# Notes on an antibody Fv against the PglD N-terminal domain

The target was the PglD N-terminal domain-containing protein from Sphingobacteriaceae. The chosen site posed a mixed chemical problem. Its loops offered a nonpolar patch, with Ile129, Val146 and Leu147, beside the acidic residues Glu131, Asp132, Glu163 and Glu167. Basic residues sat close by: Arg68 on a helix and Lys168 on a loop. A binder had to bury greasy surface and still answer charges of both signs.

Nothing here was measured in a laboratory; the structures and the binding effects are all computational predictions.

Target sequence: MLYIYGATAHAKVAVETAEELKLDIAGLIDKSLLITDVFDYPVELHQEINQEEDMVFLAILDSGLRQRIVSENCFWKYCSLIHPKAHVSKRADIGKGTLILPGASIAPDVQIGNHCVIGSNAVIASNTIVEDFVTIGPNSSIGSNVLIGSGSEISANIHISAEETIEKNSYIMSVQ

The binder was an antibody Fv, with its two chains called VH and VL. Each chain is numbered sequentially from its first residue. The starting design was the first template.

Starting design: VH: EVKLLESGPGLVAPSESLSITCTISGFSLTSYRDSWIRQPPGKGLEWLGVIFNERMKLFNSLFKSRLSITRDNSKSQVFLEMDSLQTDDTAMYYCAKSELGVDLAYWGQGTSVTVSS VL: EIVMTQSPKFMSTSIGDRVNITCKATQNLNDAATWYQQKPGQSPQALIFLSSMRLTGVPARFTGSGSGTDFTLTINNVKSEDLADYFCLQTVQFKKTFGSGTKLEIK

Backbone model:
């Protein structure tokens, strides 16, 4: 059974992606919210996870918080949610707990780590390494041979040139 | 559980080359990142470099001209090569892997290398 | 290059004491610091990452604090098995640099 951890607006995206994948969603878990359901799925404050039978997806957009929750729940089994409308090369490696949204395009020899969020229509060119807990915003384009350090967050509509290195915990935002 | 084991020559003459093999076994959540660190006797740790793939490697600037890091995925092995050894290259050499955003989370036991005439 | 300055270099303490080991960086790391323990004859083992996050299996008496350029590893209620060298590591850059180390001895 799949449990979605977190009941925020990001959880709605995770729930819809899981439904498109035809996964059985048992419910959501949230320790800090008054919300009792998301799209008629129940939200529970406390839920026991069967480490052998259950899968978890973290619907937490904040990269640091995702990492903290994983460190506190290291024995949980995490699954990735790759939307059917994403184009992922068969030669790309995708970690666990990662969300890849519709229209994203992942080139050959890309390595995407665990617990990443790849936004709608994001493009990741060949040989790029995306470390764990990275968030790439919608419509962003990442060049070839880029290194993106763990915990980094790249906003929507950002272009990263080929061969660039984005150090750990970087926040790359558009200037308005 | 990821396990790493270094193996190297032990004793090397000055001006010669060093080659160390890191053999990796067990499950890893990320298999694409392998790092090398050394520790001279009684001293601190020195980061040497990291390999992500054959096209993407980073090295400590002080050692870059003498270092090579390569990988053979079919054997689950990573190789460190260092040229033009001097006596101050005597150290314990370690391989390590980063995992789940924790840098250098798993370390091998190390292999001792002595550079002596 | 980010230089990590660690102090003290050596500390002698008693079982049950509270120990603080500090690490200062030449540049802002935000929270990107990691602490390692190296027991005699062993390789380093990670204790704390992201300044304050304890790895699984690390006793609660080990705590990390700080951000920016100043970081502290605190060992509460020191035990005999805590005899080790301790190192900090900056993890903001892919090219890593370690602190010089702190040798902790138990009286």

## VH CDR-H1 and the tip of VL CDR-L3

The first variant carried three swaps: VH tyrosine 32 to valine, VL leucine 50 to glutamate and VL phenylalanine 94 to aspartate. Tyr32 had packed on target Gln111, and Leu50 on Gln67. Phe94 had covered Glu131, Leu147, Gly149, Thr165 and Glu167, with a backbone hydrogen bond to Glu167. The variant ranked lower, so the template stayed. Val32 moved to Ile129 and Glu50 hydrogen-bonded Asn169, but Asp94 kept only the backbone bond. Its negative charge beside Glu167 was a likely cost.

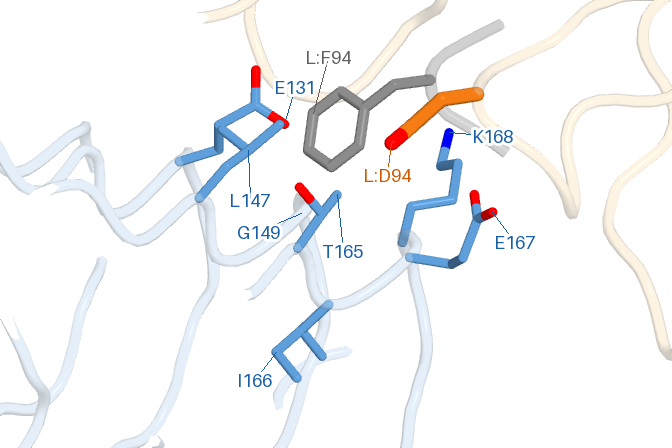
VL phenylalanine 94 to aspartate near target Glu131, Leu147 and Glu167, with the old side chain gray, the new one orange and target residues blue. Each close-up shows one of several predicted models, with close polar atoms joined by dashes; the text follows the consensus of the predictions, so the two can differ.

The next variant combined VH tyrosine 32 to arginine, VL aspartate 31 to proline and VL phenylalanine 94 to histidine. Asp31 had only grazed Asn169; Tyr32 and Phe94 held the contacts described above. It scored about level with the template, which was kept. Arg32 formed a salt bridge with Asp93 and a hydrogen bond to the backbone of Ile112. His94 still packed on Leu147, Thr165 and Glu167, kept its backbone bond to Glu167 and added a side-chain bond to the backbone of Ile166. The new polar contacts may have offset the lost packing.

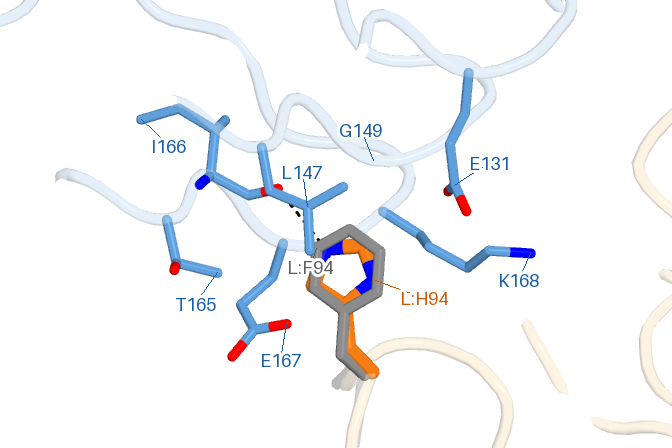
VL phenylalanine 94 to histidine, with target Leu147, Thr165, Ile166 and Glu167.

Another variant joined VH tyrosine 32 to proline, VL phenylalanine 49 to glycine and VL phenylalanine 94 to glutamate. Framework Phe49 had packed on Gln67 and Ser71. Predicted binding was far weaker, and the template held. The model gave no reliable placement for the new residues. Two aromatic side chains had gone from VL, which may have cost much packing, though the swaps cannot be separated.

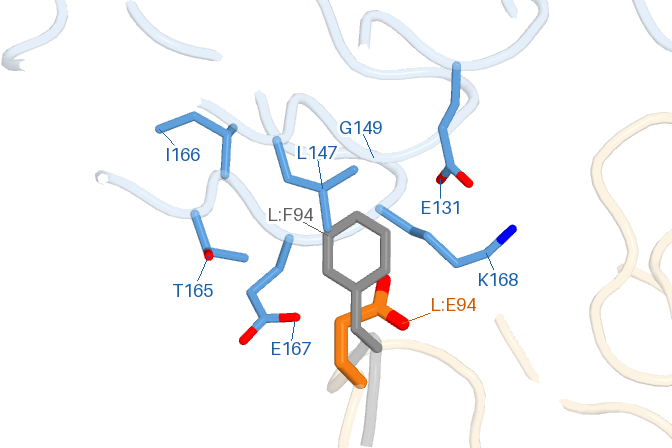
VL phenylalanine 94 to glutamate, with target Glu131, Leu147 and Glu167.

Three VH swaps followed together: threonine 30 to serine, tyrosine 32 to glutamate and arginine 55 to glycine. Thr30 had touched Asn114 and Asp132 only lightly, and Arg55 had done the same with Asn127 and Asn145. This variant ranked far lower and was not carried forward. No dependable pose emerged. Arginine at position 32 had met Asp93, so a negative charge there was plausibly unwelcome.

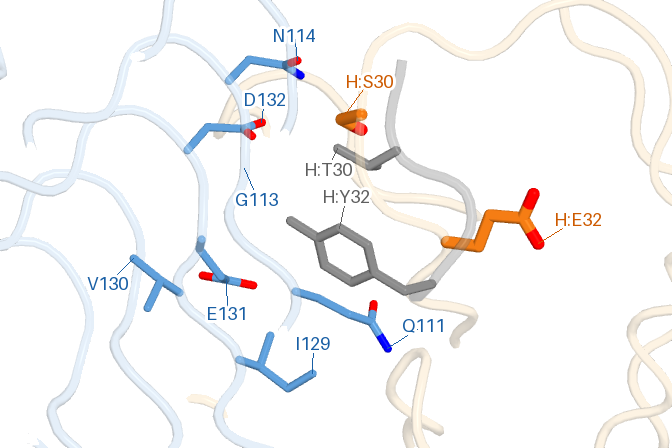
VH tyrosine 32 to glutamate and threonine 30 to serine, laid onto the earlier design's pose, with target Gln111, Asn114, Glu131 and Asp132.

## VH CDR-H2 and CDR-H3, with the VL loops

The next variant changed VH methionine 56 to leucine, VH glutamate 99 to leucine and VL valine 92 to tyrosine. Met56 had packed on Ile129, Asn145 and Val146; Glu99 had brushed Asp132; Val92 had shared a backbone-to-backbone hydrogen bond with Lys168. Predicted affinity decreased sharply, leaving the template in place. The new contacts could not be assigned with confidence, so they do not explain the drop.

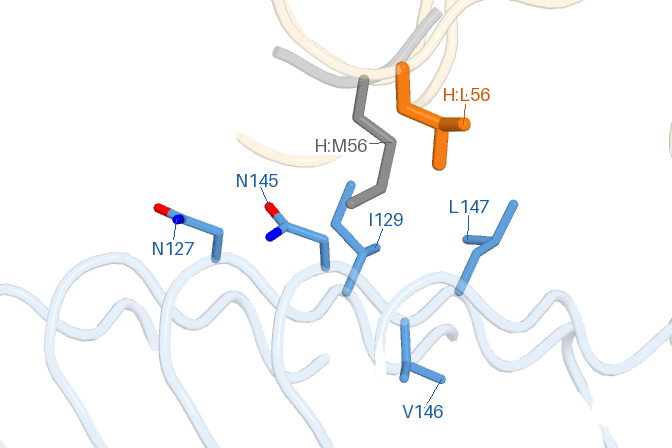
VH methionine 56 to leucine, with target Ile129, Asn145, Val146 and Leu147.

Then came VH arginine 33 to lysine with VH leucine 100 to arginine. Arg33 had formed a salt bridge with Glu131. Leu100 had packed on Asn114 and made backbone hydrogen bonds to Gln67 and Asp132. The pair was predicted to weaken binding, and the template stayed. Lys33 preserved the salt bridge but lay near Lys168, while Arg100 lay near Lys96. Repulsion between like charges was a reasonable explanation.

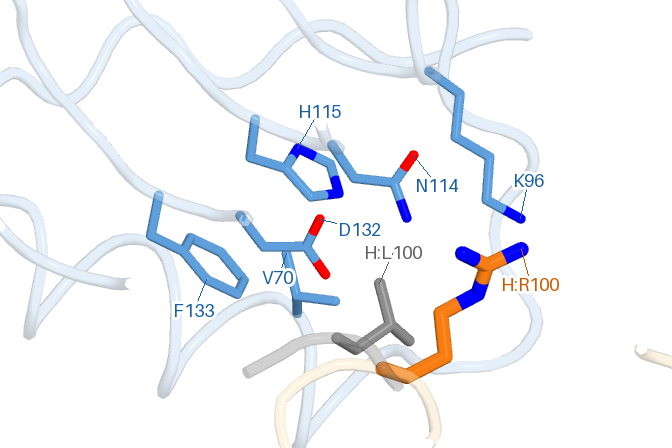
VH leucine 100 to arginine, with target Lys96, Asn114, Asp132 and Phe133.

A further variant paired VH phenylalanine 52 to tyrosine with VL methionine 53 to phenylalanine and VL phenylalanine 94 to histidine. Phe52 had packed on Ile129 and Leu147, Met53 on Arg68, and Phe94 across its usual broad surface. It scored far below the template, which remained. The predicted pose was too uncertain to show which swap, or which combination, was at fault.

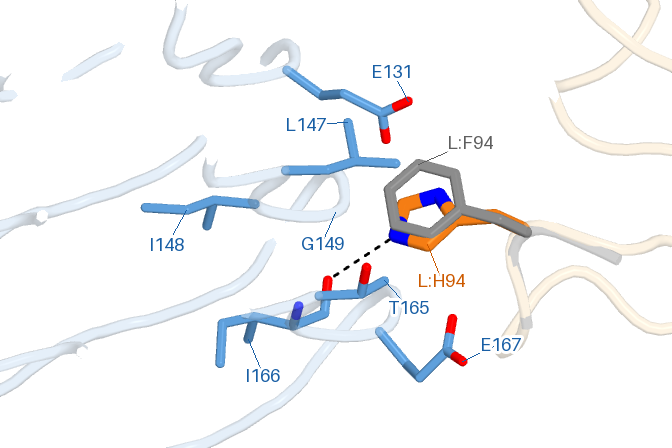
VL phenylalanine 94 to histidine, with target Glu131, Leu147, Thr165 and Glu167.

Next, VH leucine 58 became threonine and VL phenylalanine 94 became proline. Leu58 had no lasting target contact, whereas Phe94 was still the broad aromatic contact. Predicted binding was far weaker, and the template was unchanged. No trustworthy new contacts were seen. Proline lacks an aromatic ring, so lost packing was a likely contributor.

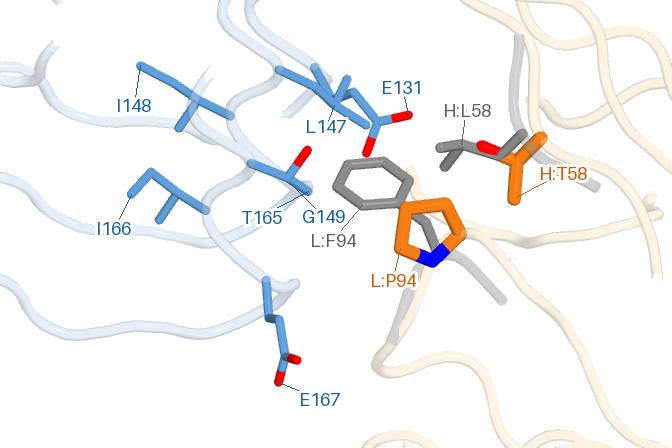
VL phenylalanine 94 to proline and VH leucine 58 to threonine, with target Glu131, Leu147 and Glu167.

## The nonpolar patch and the Arg68 edge

This variant changed VH leucine 29 to serine, VH methionine 56 to isoleucine and VL serine 52 to aspartate. Leu29 had lightly touched Lys96 and Asn114, Met56 had packed on the patch, and Ser52 had no steady contact. The variant ranked higher and became the new template. Ile56 packed on Asn145 and Leu147, and Asp52 formed a salt bridge with Arg68. Elsewhere, VH Arg55 paired with Glu163, and VH Asn53 bonded to the backbone of Asn127. Opposite charges meeting at Arg68 probably helped, though the swaps were not tested singly.

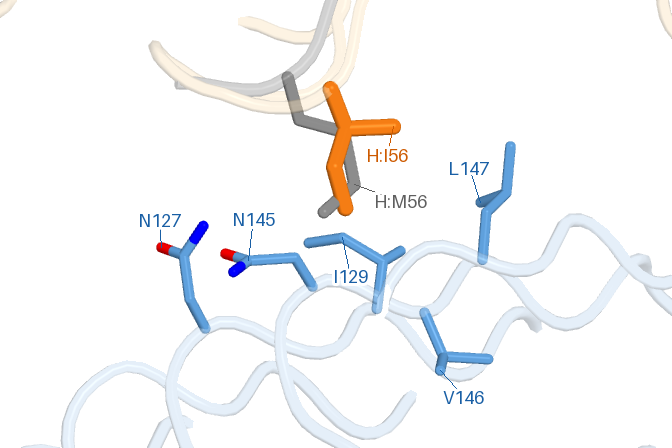
VH methionine 56 to isoleucine, with target Ile129, Asn145, Val146 and Leu147.

On this template, VH phenylalanine 52 was changed to asparagine and VL aspartate 52 to tyrosine. Phe52 had packed on Ile129 and Leu147; Asp52 held the Arg68 salt bridge. The variant ranked far lower, and the template stood. Its pose was unreliable, but tyrosine could not supply the negative charge that had faced Arg68.

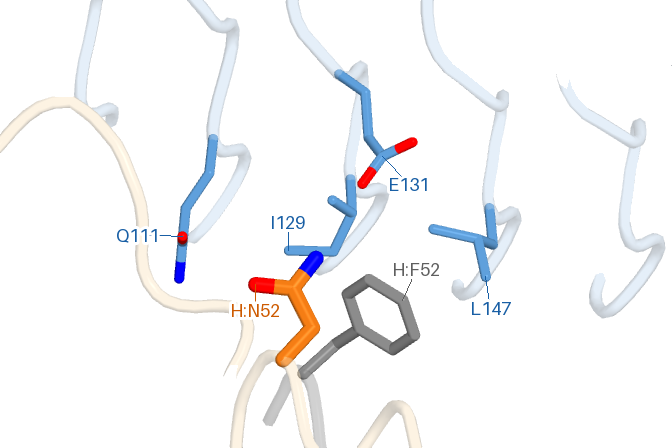
VH phenylalanine 52 to asparagine, laid onto the earlier design's pose, with target Ile129, Glu131 and Leu147.

VH asparagine 53 to glycine was then combined with VL threonine 91 to lysine. Asn53 had hydrogen-bonded the backbone of Asn127, and Thr91 had only skimmed Lys168. Predicted affinity decreased greatly, so neither swap was kept. The contacts were unresolved; glycine has no side chain to replace asparagine's bond, which may have contributed.

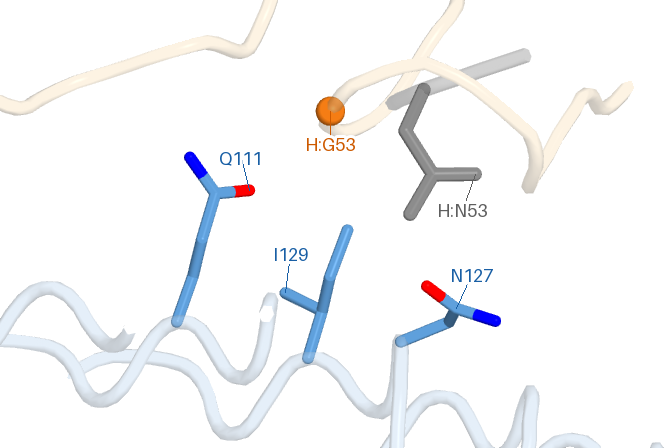
VH asparagine 53 to glycine, with target Gln111, Asn127 and Ile129.

## VL CDR-L3 along Glu167 to Asn169

Three neighboring VL swaps came next: valine 92 to phenylalanine, glutamine 93 to valine and phenylalanine 94 to histidine. Val92 had its backbone bond with Lys168, Gln93 packed on Glu167, and Phe94 spanned Glu131 to Lys168. The trio was predicted to strengthen binding and became the new template. Phe92 packed on Asn169 and made a backbone bond to it, while Val93 stayed on Glu167. His94 hydrogen-bonded Glu131 and Glu167 and kept its packing on Leu147. A polar ring between two acids may have suited this spot, but the trio shares the credit.

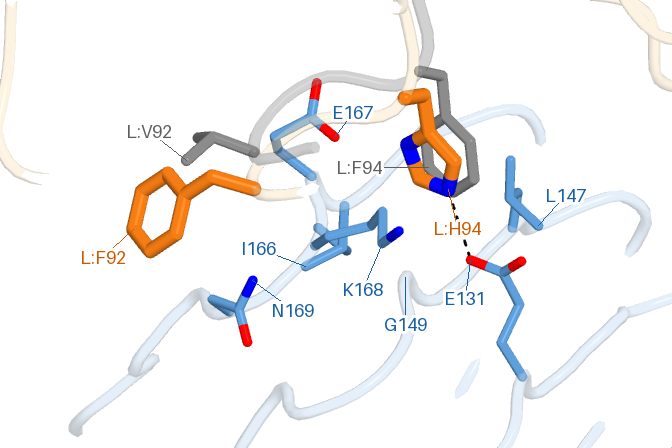
VL phenylalanine 94 to histidine and valine 92 to phenylalanine, with target Glu131, Leu147, Glu167 and Asn169.

The following variant held VH isoleucine 56 to valine, VL phenylalanine 49 to leucine and VL aspartate 52 to glutamate. Ile56 had packed on Ile129, Asn145 and Leu147, Phe49 on Ser71, and Asp52 had paired with Arg68. It scored far below the template, which was retained. These look like mild substitutions, and without a confident pose the contacts do not explain so large a fall.

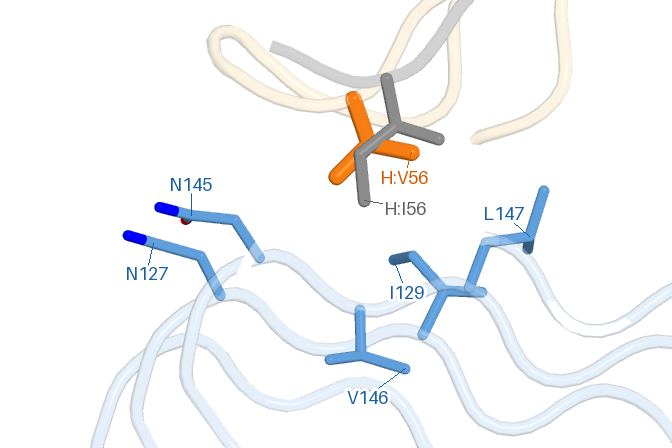
VH isoleucine 56 to valine, with target Ile129, Asn145, Val146 and Leu147.

## VH CDR-H3 and the target helix

Here VH glycine 101 became asparagine and VL methionine 53 became phenylalanine. Gly101 had barely met Gln67, while Met53 had packed on Ser71 and Glu72. Predicted binding was stronger, and this variant became the template. Asn101 hydrogen-bonded Ser71 and the backbone of Gln67, and packed on Phe133. Phe53 reached Arg68 as well as Ser71 and Glu72. Added polar bonds and a larger aromatic surface were the likely gains, but the two were not separated.

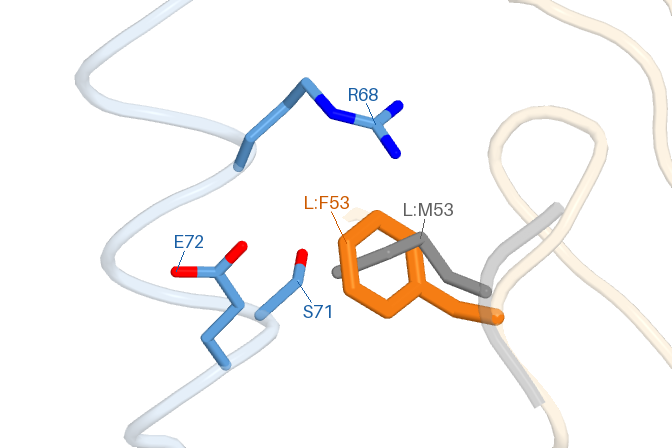
VL methionine 53 to phenylalanine, with target Arg68, Ser71 and Glu72.

## VH CDR-H1 and CDR-H2 over the patch

Two VH swaps, tyrosine 32 to aspartate and leucine 58 to aspartate, were made together. Tyr32 had packed on Gln111 and Ile129, and Leu58 on Leu147. The variant ranked lower and the template stayed. Neither aspartate found a steady contact, and VH Arg33 lost its salt bridge with Asp132. Small charged side chains were probably poor replacements for packing on nonpolar residues.

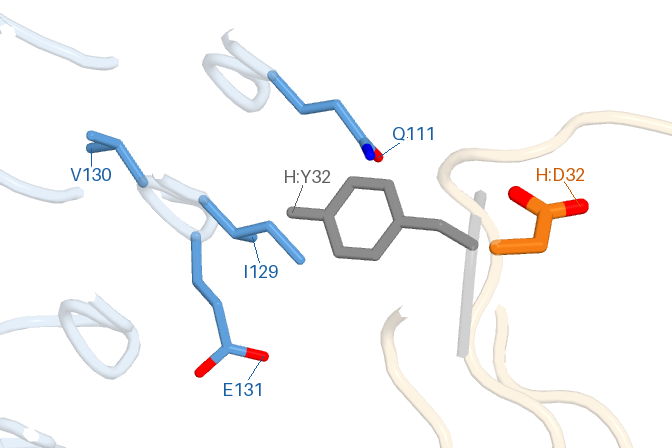
VH tyrosine 32 to aspartate, with target Gln111, Ile129 and Glu131.

VH phenylalanine 52 to tyrosine was next joined to VH leucine 100 to isoleucine. Phe52 had packed on Ile129, Glu131 and Leu147; Leu100 on Asn114, Asp132 and Phe133. Predicted binding was essentially unchanged, and the template was kept. Tyr52 held the same packing and gained a hydrogen bond to Glu131. Ile100 kept Asn114 and Phe133, but Arg33 lost Asp132. Gain and loss may have balanced.

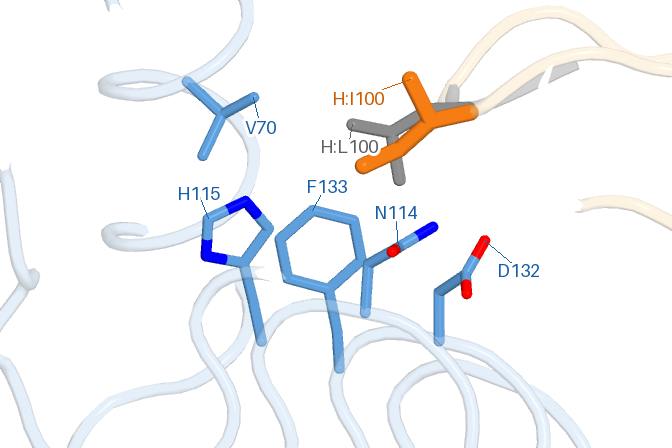
VH leucine 100 to isoleucine, with target Asn114, Asp132 and Phe133.

The last variant combined VH serine 31 to glycine, VH phenylalanine 52 to tyrosine and VL asparagine 30 to arginine. Ser31 and Asn30 had no steady contacts; Phe52 had its packing on the patch. It scored about the same, so the template did not change. Tyr52 bonded to Glu131 and Arg30 to Asn169, but the Arg33 to Asp132 salt bridge was lost, a trade that could account for the level result.

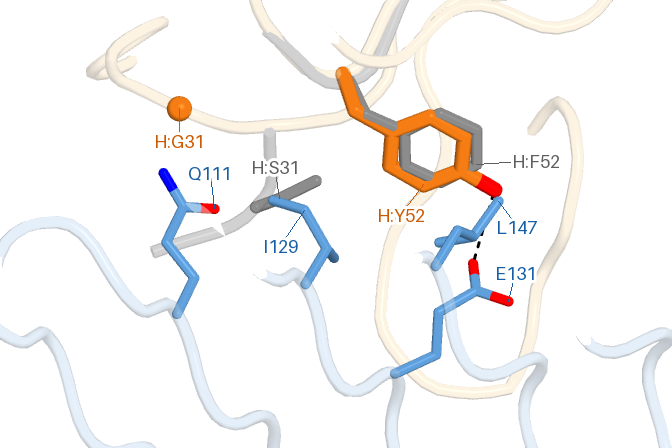
VH phenylalanine 52 to tyrosine and serine 31 to glycine, with target Gln111, Ile129, Glu131 and Leu147.

## The design that remained

The best design was the variant that introduced VH Asn101 and VL Phe53, built on the earlier gains. It ranked far higher than the starting design, with a confident predicted interface.

Final design: VH: EVKLLESGPGLVAPSESLSITCTISGFSSTSYRDSWIRQPPGKGLEWLGVIFNERIKLFNSLFKSRLSITRDNSKSQVFLEMDSLQTDDTAMYYCAKSELNVDLAYWGQGTSVTVSS VL: EIVMTQSPKFMSTSIGDRVNITCKATQNLNDAATWYQQKPGQSPQALIFLSDFRLTGVPARFTGSGSGTDFTLTINNVKSEDLADYFCLQTFVHKKTFGSGTKLEIK

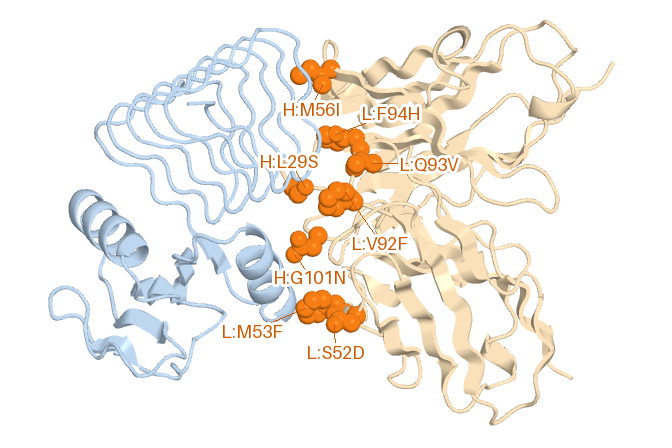
The whole final complex, with the target pale blue, the binder pale orange and side chains that differ from the start as orange spheres.

## What this target wants from a binder

The predictions favor a nonpolar VH surface over Ile129 and Leu147. Position 52 suits an aromatic: phenylalanine and tyrosine scored alike in two variants, though tyrosine also appeared in one failed trio. Isoleucine served at 56, and leucine at 58 outranked threonine and aspartate. At 100, leucine or isoleucine looks safer than arginine. Tyrosine or arginine seems usable at 32, while valine, proline and acids accompanied losses.

Charges need matching. VH Arg33 faces Glu131 and Asp132, VH Asp103 faces Lys168, and VL Asp52 faces Arg68. VH Asn101 adds polar contacts to the helix, where VL Phe49 and Phe53 supply aromatic packing.

In VL CDR-L3, phenylalanine at 92 and valine at 93 accompany histidine at 94 in the best design. Histidine's value appears to depend on its neighbors, since its results ranged from far lower to higher. At 94, the predictions advise against acids near Glu167 and against proline. Because nearly every lesson comes from combined swaps, each remains a computed tendency rather than a proven rule.